Reading a nanobody's interface with a bacterial cupin domain, one substitution at a time

The target is a cupin domain protein from bacteria, and cupins are best known for their compact beta-barrel fold. The sequence used here may be one domain of a larger protein.

Target sequence: MPIIQGPNANVPTAEFAHWGLATFKTGMRNVTRAHFHDCDEFVFMISGVMVMRSEGVEYTLRKGDVLVTRMGDEHEILEILEDTTYFWLETELRGRKRTGHLHRGEDD

In the model, the binder sits across a sheet of strands and the loops beside it. The middle of this site is greasy: Trp19, Leu21, Phe44, Ile46 and Phe87 of the target all offer hydrophobic surface. Around them lie more polar features, including Thr13, Glu15, Thr85 and the positively charged Lys63.

The binder is a nanobody, a single antibody domain of 115 residues. Its residues are numbered sequentially along the chain, not by an antibody scheme.

Starting binder sequence: EVQLVESGGGLVQAGESLRLSCAASGSTDSILVMGWYRQPPGKQREGVAAIIGEDFTVYAESVKGRFAISKANAKNTVYLQMNSLRPEDTAVYYCKVADERGDYWGQGTQVTVSS

Co-folded model of the target and the binder:
Amino acid sequence: MPIIQGPNANVPTAEFAHWGLATFKTGMRNVTRAHFHDCDEFVFMISGVMVMRSEGVEYTLRKGDVLVTRMGDEHEILEILEDTTYFWLETELRGRKRTGHLHRGEDD
Amino acid sequence: EVQLVESGGGLVQAGESLRLSCAASGSTDSILVMGWYRQPPGKQREGVAAIIGEDFTVYAESVKGRFAISKANAKNTVYLQMNSLRPEDTAVYYCKVADERGDYWGQGTQVTVSS
């Protein structure tokens, strides 16, 4: 999965189901359990610095970065390095159309 | 402490246009995202469009090219210009704004598009 970065980043669009904000404080670790979704998810960094892992690769995300996780990509937030706010959006469910965080070895 | 009031809904015929407005009041200086959801009859609420920060916009594929989101910062108001309306666009449209404290929702405004 490519990170879309830079002042001219384009986000591929699809039919949206949900969007919102998430906020985390400096020093939080292992913020989410490693999981995947039955949809694509886009994370748009508004402020702060955080470390995410997606499909085994770690990314340090800063303001203006966009991380895309495709349906089935295992990802997690590992650490909040600076107070972070990001906008997220999720596409319509596909595949088995299950909601929420899904876990390899349990839901796959 | 953000209050939202939607307006601009109504009954129109297919192919016509409407403009929805959502005025925010209260503690509005910290709003980071403004946008729209809709709930079609008998279906789950779905995202339509959002504007993040000053000018970054996202749209649902089903409305892209027909709807345009914009805002007027001096009025703390977000707009949804809806062109080339179709019966499938019939829904209650909800304004949603968000800041670091949480989400704030409008009351909803009905849009009905007759064939």

In the starting model, the binder's Leu32, Val33, Ala50, Ile52 and Phe56 face the greasy middle. Framework residues add hydrogen bonds at the edge: Tyr37 to the backbone of the target's Trp19, and Glu61 and Ser62 to its Thr13 and Glu15. Every structure and every verdict below, whether up, down or flat, is a computer's estimate and not a laboratory measurement. Each candidate is compared with the working design, meaning the best version so far.

The first candidate changes Ala50 to Ser. Ala50 is in CDR2, where its small side chain rests against the target's Trp19 and Phe87. With Ser there, the binder is predicted to hold the target more loosely, so the working design stays as it is. The model does not place the new side chain reliably enough to read its contacts. A plausible reason is that serine brings a polar hydroxyl to a spot lined by two large aromatic residues.

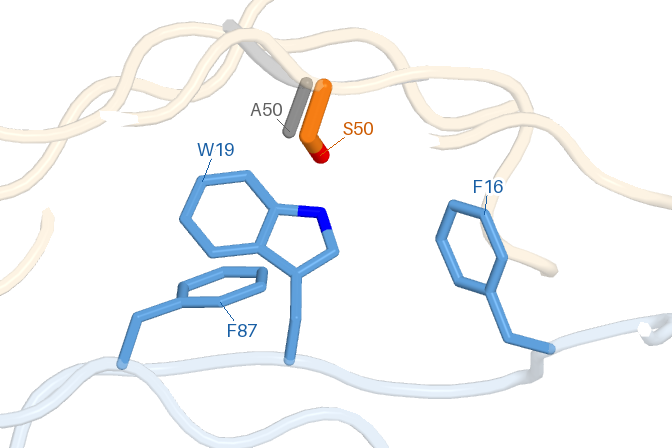
Ala50 to Ser, with the old side chain in gray, the new one in orange and the target's Phe16, Trp19 and Phe87 in blue. Dashes in these pictures mark polar contacts in a single prediction; only those that persist from model to model count as bonds in the text.

The next candidate changes Gly102 to Ser, in CDR3. Gly102 has no steady contact with the target. The predicted binding call for this substitution is a gain, and Ser102 joins the working design. The serine makes no steady contact either. The modelled differences lie elsewhere: the binder's Asp55 now forms a salt bridge with the target's Lys63, and Ile52 reaches Phe44. Whether the serine causes these shifts is not something the contacts can tell us.

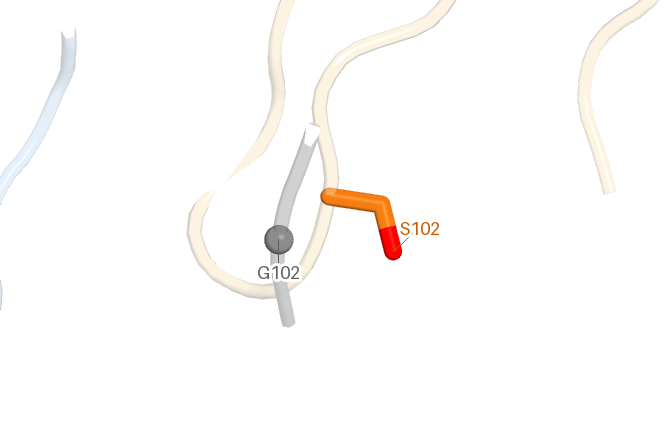
Gly102 to Ser, with no target residue close enough to be drawn.

Staying in CDR3, a candidate pairs Ala98 to Arg with Asp99 to Ala. Ala98 packs against the target's Leu21, while Asp99 only grazes it. Relative to the working design, this pair is predicted to bind much worse, and it is dropped. Neither new side chain has a dependable modelled position. Arginine is long and charged, which seems a poor match for a small contact with a leucine, but the two changes were made together and can't be separated.

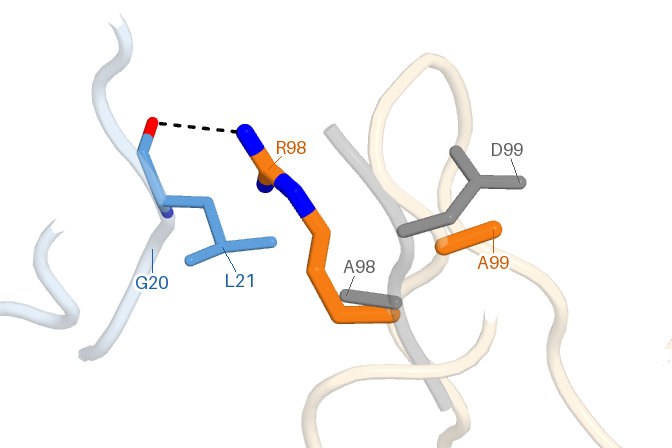
Ala98 to Arg and Asp99 to Ala, shown with the target's Gly20 and Leu21.

Another pair combines Val33 to Thr in CDR1 with Thr57 to Gly in CDR2. Val33 packs on the target's Trp19, Leu21 and Phe87, and Thr57 has no steady contact. After these substitutions, the binder is expected to hold on to the target more loosely than the working design does, so neither is kept. Thr33 still touches the same three residues, but the salt bridge between the binder's Asp55 and Lys63 is missing from the model. Threonine is close to valine in size yet more polar, which may suit this greasy patch less well. The glycine could also contribute.

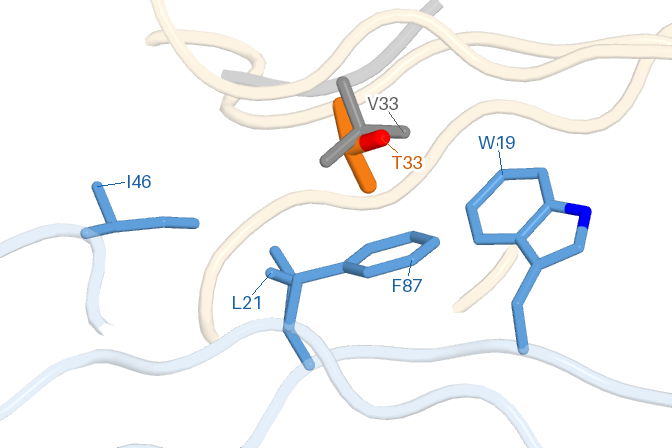
Val33 to Thr, shown with the target's Trp19, Leu21, Ile46 and Phe87.

In CDR2, the next candidate changes Ile52 to Leu and Asp55 to Thr. Ile52 packs on the target's Phe44, Ile46 and Phe87, and Asp55 pairs its negative charge with Lys63. On this prediction, the two substitutions would make binding weaker, and the working design is unchanged. Leu52 keeps Ile46 and Phe87 but not Phe44, while Thr55 finds no steady partner. Threonine has no charge to offer a lysine, which is a likely part of the cost, though the change at 52 may share it.

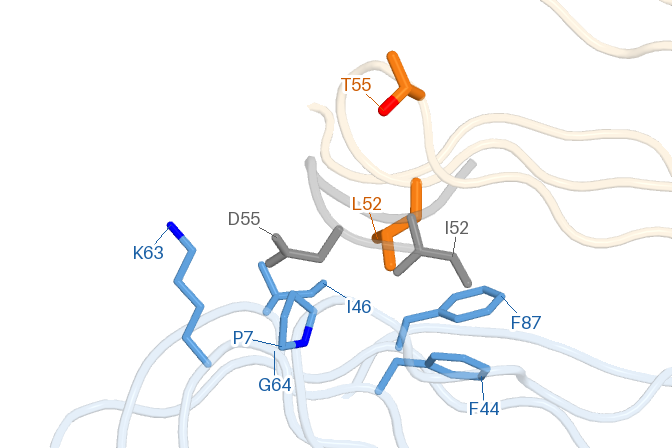
Ile52 to Leu and Asp55 to Thr, shown with the target's Pro7, Phe44, Ile46, Lys63, Gly64 and Phe87.

Phe56 to Tyr comes next, together with Asp99 to Thr. Phe56, also in CDR2, packs on the target's Phe44, Gly64 and Val66; Asp99 again makes only a marginal contact with Leu21. This version is predicted to bind the target more loosely, and it is not carried forward. Tyr56 now hydrogen-bonds to the backbone of the target's Gly6 and Gly64, but its packing on Phe44 and Val66 is gone. Thr99 touches Leu21 as faintly as before. One reading is that the hydrophobic contact was worth more than the new hydrogen bonds, although position 99 changed too.

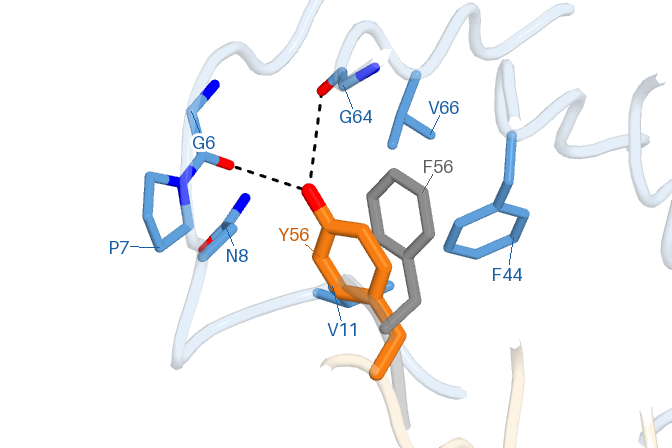
Phe56 to Tyr, shown with the target's Gly6, Pro7, Asn8, Val11, Phe44, Gly64 and Val66.

A further candidate again uses Ile52 to Leu, now with Asp55 to Tyr. The old residues play the roles already described: Ile52 on the greasy strands, Asp55 paired with Lys63. The predicted binding call is a loss, and the working design stands. This time Leu52 keeps all three of its hydrophobic partners, and Tyr55 lies against Lys63. Tyrosine can cover a lysine, but it is neutral and cannot replace the salt bridge, which may be what is missed here.

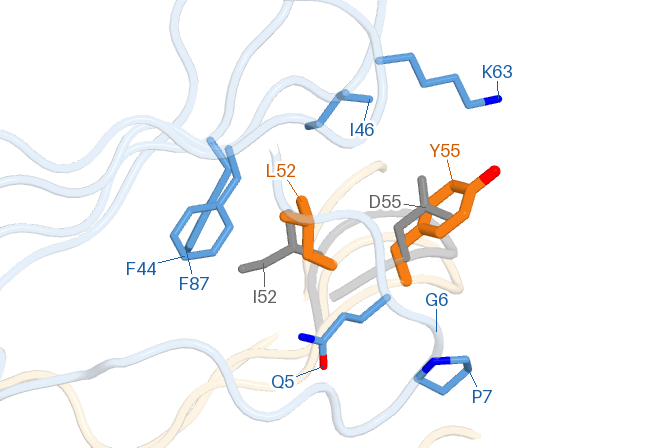
Asp55 to Tyr and Ile52 to Leu, shown with the target's Gln5, Gly6, Pro7, Phe44, Ile46, Lys63 and Phe87.

The next pair is Asp29 to Ser in CDR1 and Lys96 to Val in CDR3. Asp29 has no steady contact. Lys96 packs on the target's Trp19 and hydrogen-bonds to its backbone. Relative to the working design, this pair is predicted to bind more tightly, and both substitutions are carried forward. Neither Ser29 nor Val96 makes a steady contact, so on paper the interface has lost a hydrogen bond. The contacts don't explain the gain, and nothing here shows which change matters.

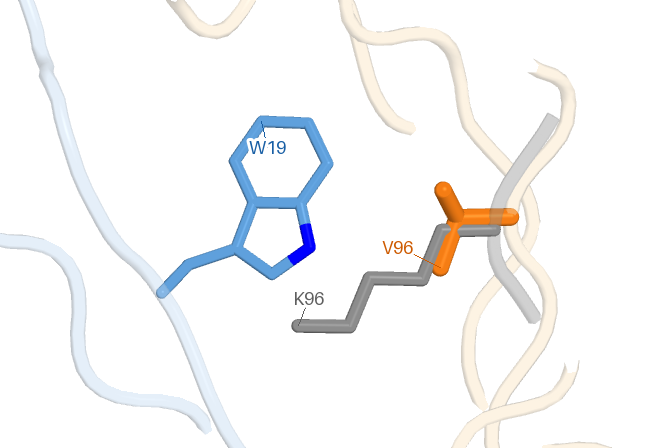
Lys96 to Val, shown with the target's Trp19.

Leu32 to Thr, in CDR1, is then combined with Ala50 to Val. Leu32 packs on the target's Leu21 and Ile46, and Ala50 on Trp19. After the two changes, the binder is predicted to grip the target more loosely than the working design does, and both are set aside. Thr32 makes only slight contact with Leu21 and Ile46, whereas Val50 packs on Phe16 as well as Trp19. Threonine is smaller and more polar than leucine, so it probably covers the greasy surface less well, but a part played by the bulkier Val50 can't be excluded.

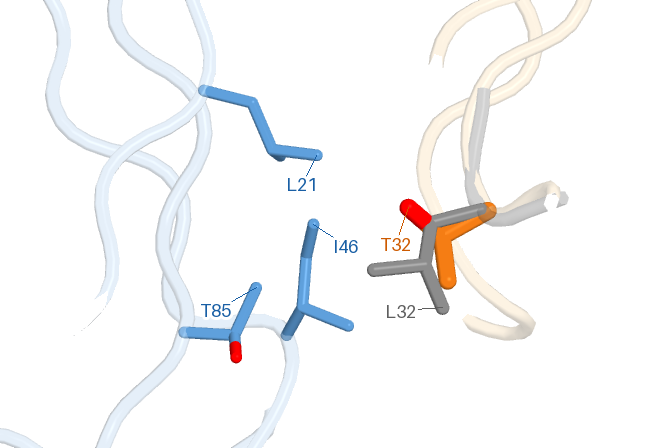
Leu32 to Thr, shown with the target's Leu21, Ile46 and Thr85.

Now a single change, Asp55 to Arg. In the working design, Asp55 forms its salt bridge with Lys63 and also packs on Gly64. On this prediction, the substitution would make binding much weaker, and it is rejected. Arg55 makes only faint contact with the target's Gly6 and Gly64. It carries the same positive charge as Lys63, so an attraction has probably been swapped for a repulsion.

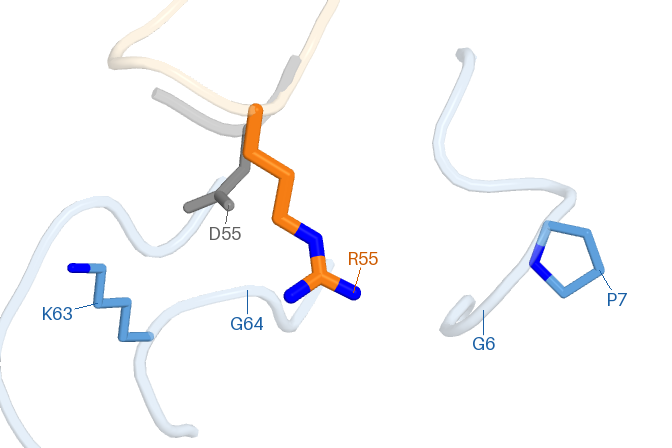
Asp55 to Arg, shown with the target's Gly6, Pro7, Lys63 and Gly64.

Two CDR3 positions change in the next candidate: Glu100 to Thr and Asp103 to Glu. Glu100 hydrogen-bonds to the target's Thr85, and Asp103 has no steady contact. This version is predicted to bind the target more tightly, and both substitutions enter the working design. Thr100 packs on the target's Thr23 instead, and Glu103 lightly touches Trp19. A short, neutral side chain may sit more easily beside these threonines than a charged one, but the pair was not split, so the credit stays open.

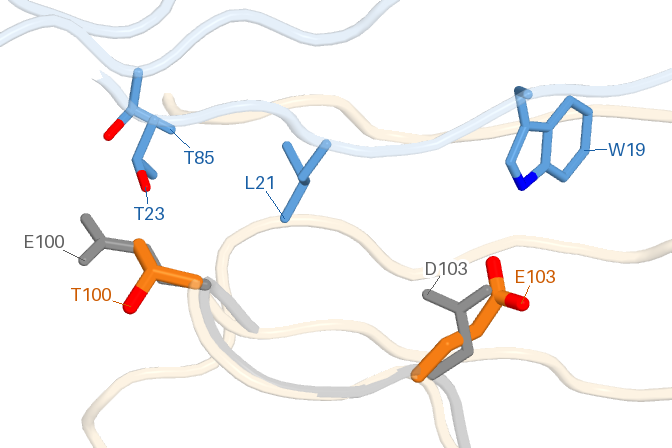
Glu100 to Thr and Asp103 to Glu, shown with the target's Trp19, Leu21, Thr23 and Thr85.

Val33 to Tyr is tried alone. Val33 now packs on the target's Leu21 and Phe87. The predicted binding call is a large loss, and valine stays. The tyrosine's modelled position is too uncertain to interpret. It is much bulkier than valine and carries a hydroxyl, so it probably doesn't fit where valine does.

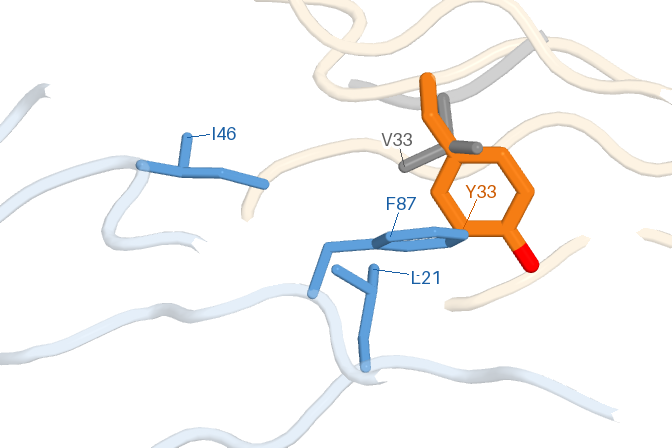
Val33 to Tyr, shown with the target's Leu21, Ile46 and Phe87.

The next candidate pairs Ile52 to Phe with Asp55 to Lys. Ile52 packs on the target's Phe44, Ile46 and Phe87, and Asp55 holds Lys63. Relative to the working design, the pair is predicted to bind much worse, and it goes no further. Neither new side chain can be placed with confidence. Lysine facing lysine sets like charges against each other, a likely problem, and the larger side chain at 52 may add to it.

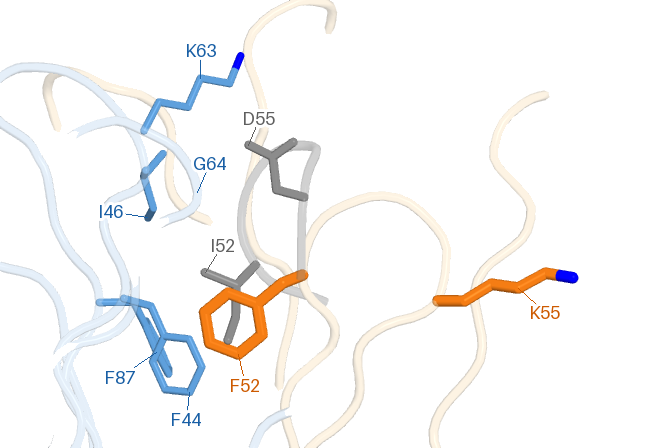
Ile52 to Phe and Asp55 to Lys, shown with the target's Phe44, Ile46, Lys63, Gly64 and Phe87.

Ile52 to Phe returns, this time with Gly53 to Ile. Ile52 has the same three hydrophobic partners as before, and Gly53 only brushes the target's Ile46. After these changes, the binder is expected to hold the target far more loosely than the working design does, which therefore remains in place. Again the model gives no reliable position for either side chain. Both substitutions add bulk at neighboring positions, and crowding is a reasonable guess.

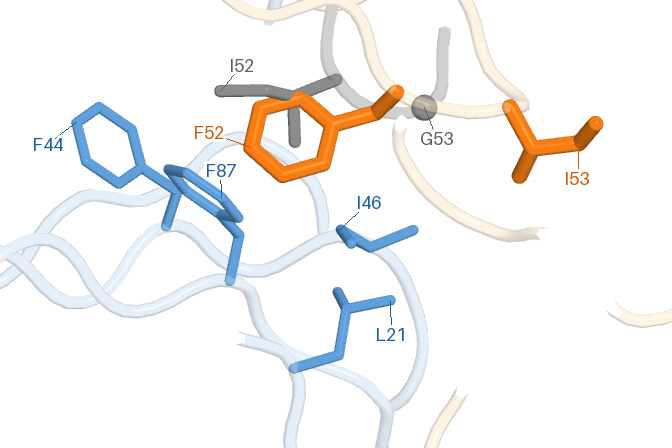
Ile52 to Phe and Gly53 to Ile, shown with the target's Leu21, Phe44, Ile46 and Phe87.

Asp55 to Glu is another single change, and it preserves the negative charge that pairs with Lys63. On this prediction, it would make binding weaker, and aspartate is retained. Glu55 still packs on Lys63, but the salt bridge and the contact with Gly64 are absent. Glutamate is one carbon longer than aspartate, so length as well as charge appears to matter here.

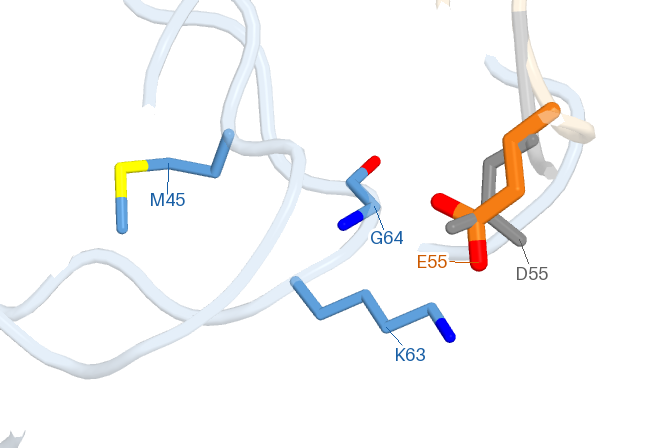
Asp55 to Glu, shown with the target's Met45, Lys63 and Gly64.

Another candidate joins Leu32 to Ala with Tyr59 to Phe. Leu32 packs on the target's Leu21 and Ile46, and Tyr59 makes slight contact with Phe16. The binder is predicted to hold the target much more loosely with these two changes, and they are not adopted. Ala32 keeps Leu21 but loses Ile46, while Phe59 lightly touches Thr13 and Phe16. Alanine is shorter than leucine and covers less greasy surface, which probably explains part of the drop, though the change at 59 may share in it.

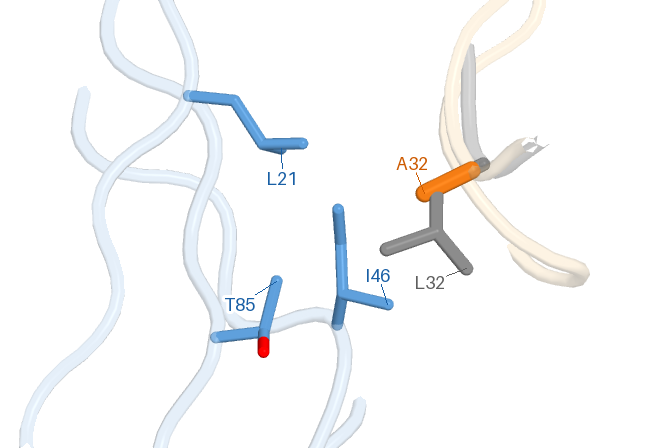
Leu32 to Ala, shown with the target's Leu21, Ile46 and Thr85.

With all the candidates told, the best design overall is the start plus five substitutions: Asp29 to Ser, Lys96 to Val, Glu100 to Thr, Gly102 to Ser and Asp103 to Glu. It is predicted to bind far more tightly than the starting binder, and its modelled interface is a confident one.

Final binder sequence: EVQLVESGGGLVQAGESLRLSCAASGSTSSILVMGWYRQPPGKQREGVAAIIGEDFTVYAESVKGRFAISKANAKNTVYLQMNSLRPEDTAVYYCVVADTRSEYWGQGTQVTVSS

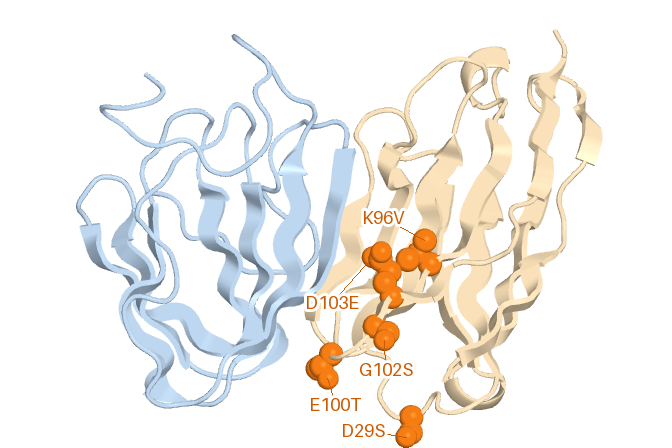
The whole final complex, with the target in pale blue, the binder in pale orange and the side chains that differ from the start as orange spheres.

What does this target want from a binder? First, the predictions favor compact, purely hydrophobic side chains over its greasy strands. Leu32 covers Leu21 and Ile46, Val33 meets Leu21 and Phe87, and Ile52 spans Phe44, Ile46 and Phe87. Tyrosine at 33 loses by itself; threonine at 33, and threonine or alanine at 32, lose in pairs. At 52, leucine and phenylalanine appear only in losing pairs, so isoleucine is the safer choice but not a proven need. Phe56 seems best left without a hydroxyl, with similar doubt. Small alanines suit positions 50 and 98: serine at 50 loses by itself, while valine there and arginine at 98 were tested only in company.

Second, Lys63 calls for a negative charge of the right length. Asp55 is the clearest case, since arginine and glutamate each lose as single changes, and threonine, tyrosine and lysine lose in pairs. The binder's Glu54 also pairs with Lys63 in the final model.

Third, CDR3 has room to change away from Leu21. The predictions favor Ser102 on its own evidence, and Val96 and Thr100 as members of favorable pairs. Those two give up hydrogen bonds, so counting polar contacts is a poor guide here. The framework contacts from Tyr37, Gly47, Glu61 and Ser62 were never varied, and their importance remains untested. What the predictions advise against is positive charge near Lys63, extra bulk at 33 and, with less certainty, polar or shortened side chains over the hydrophobic strands.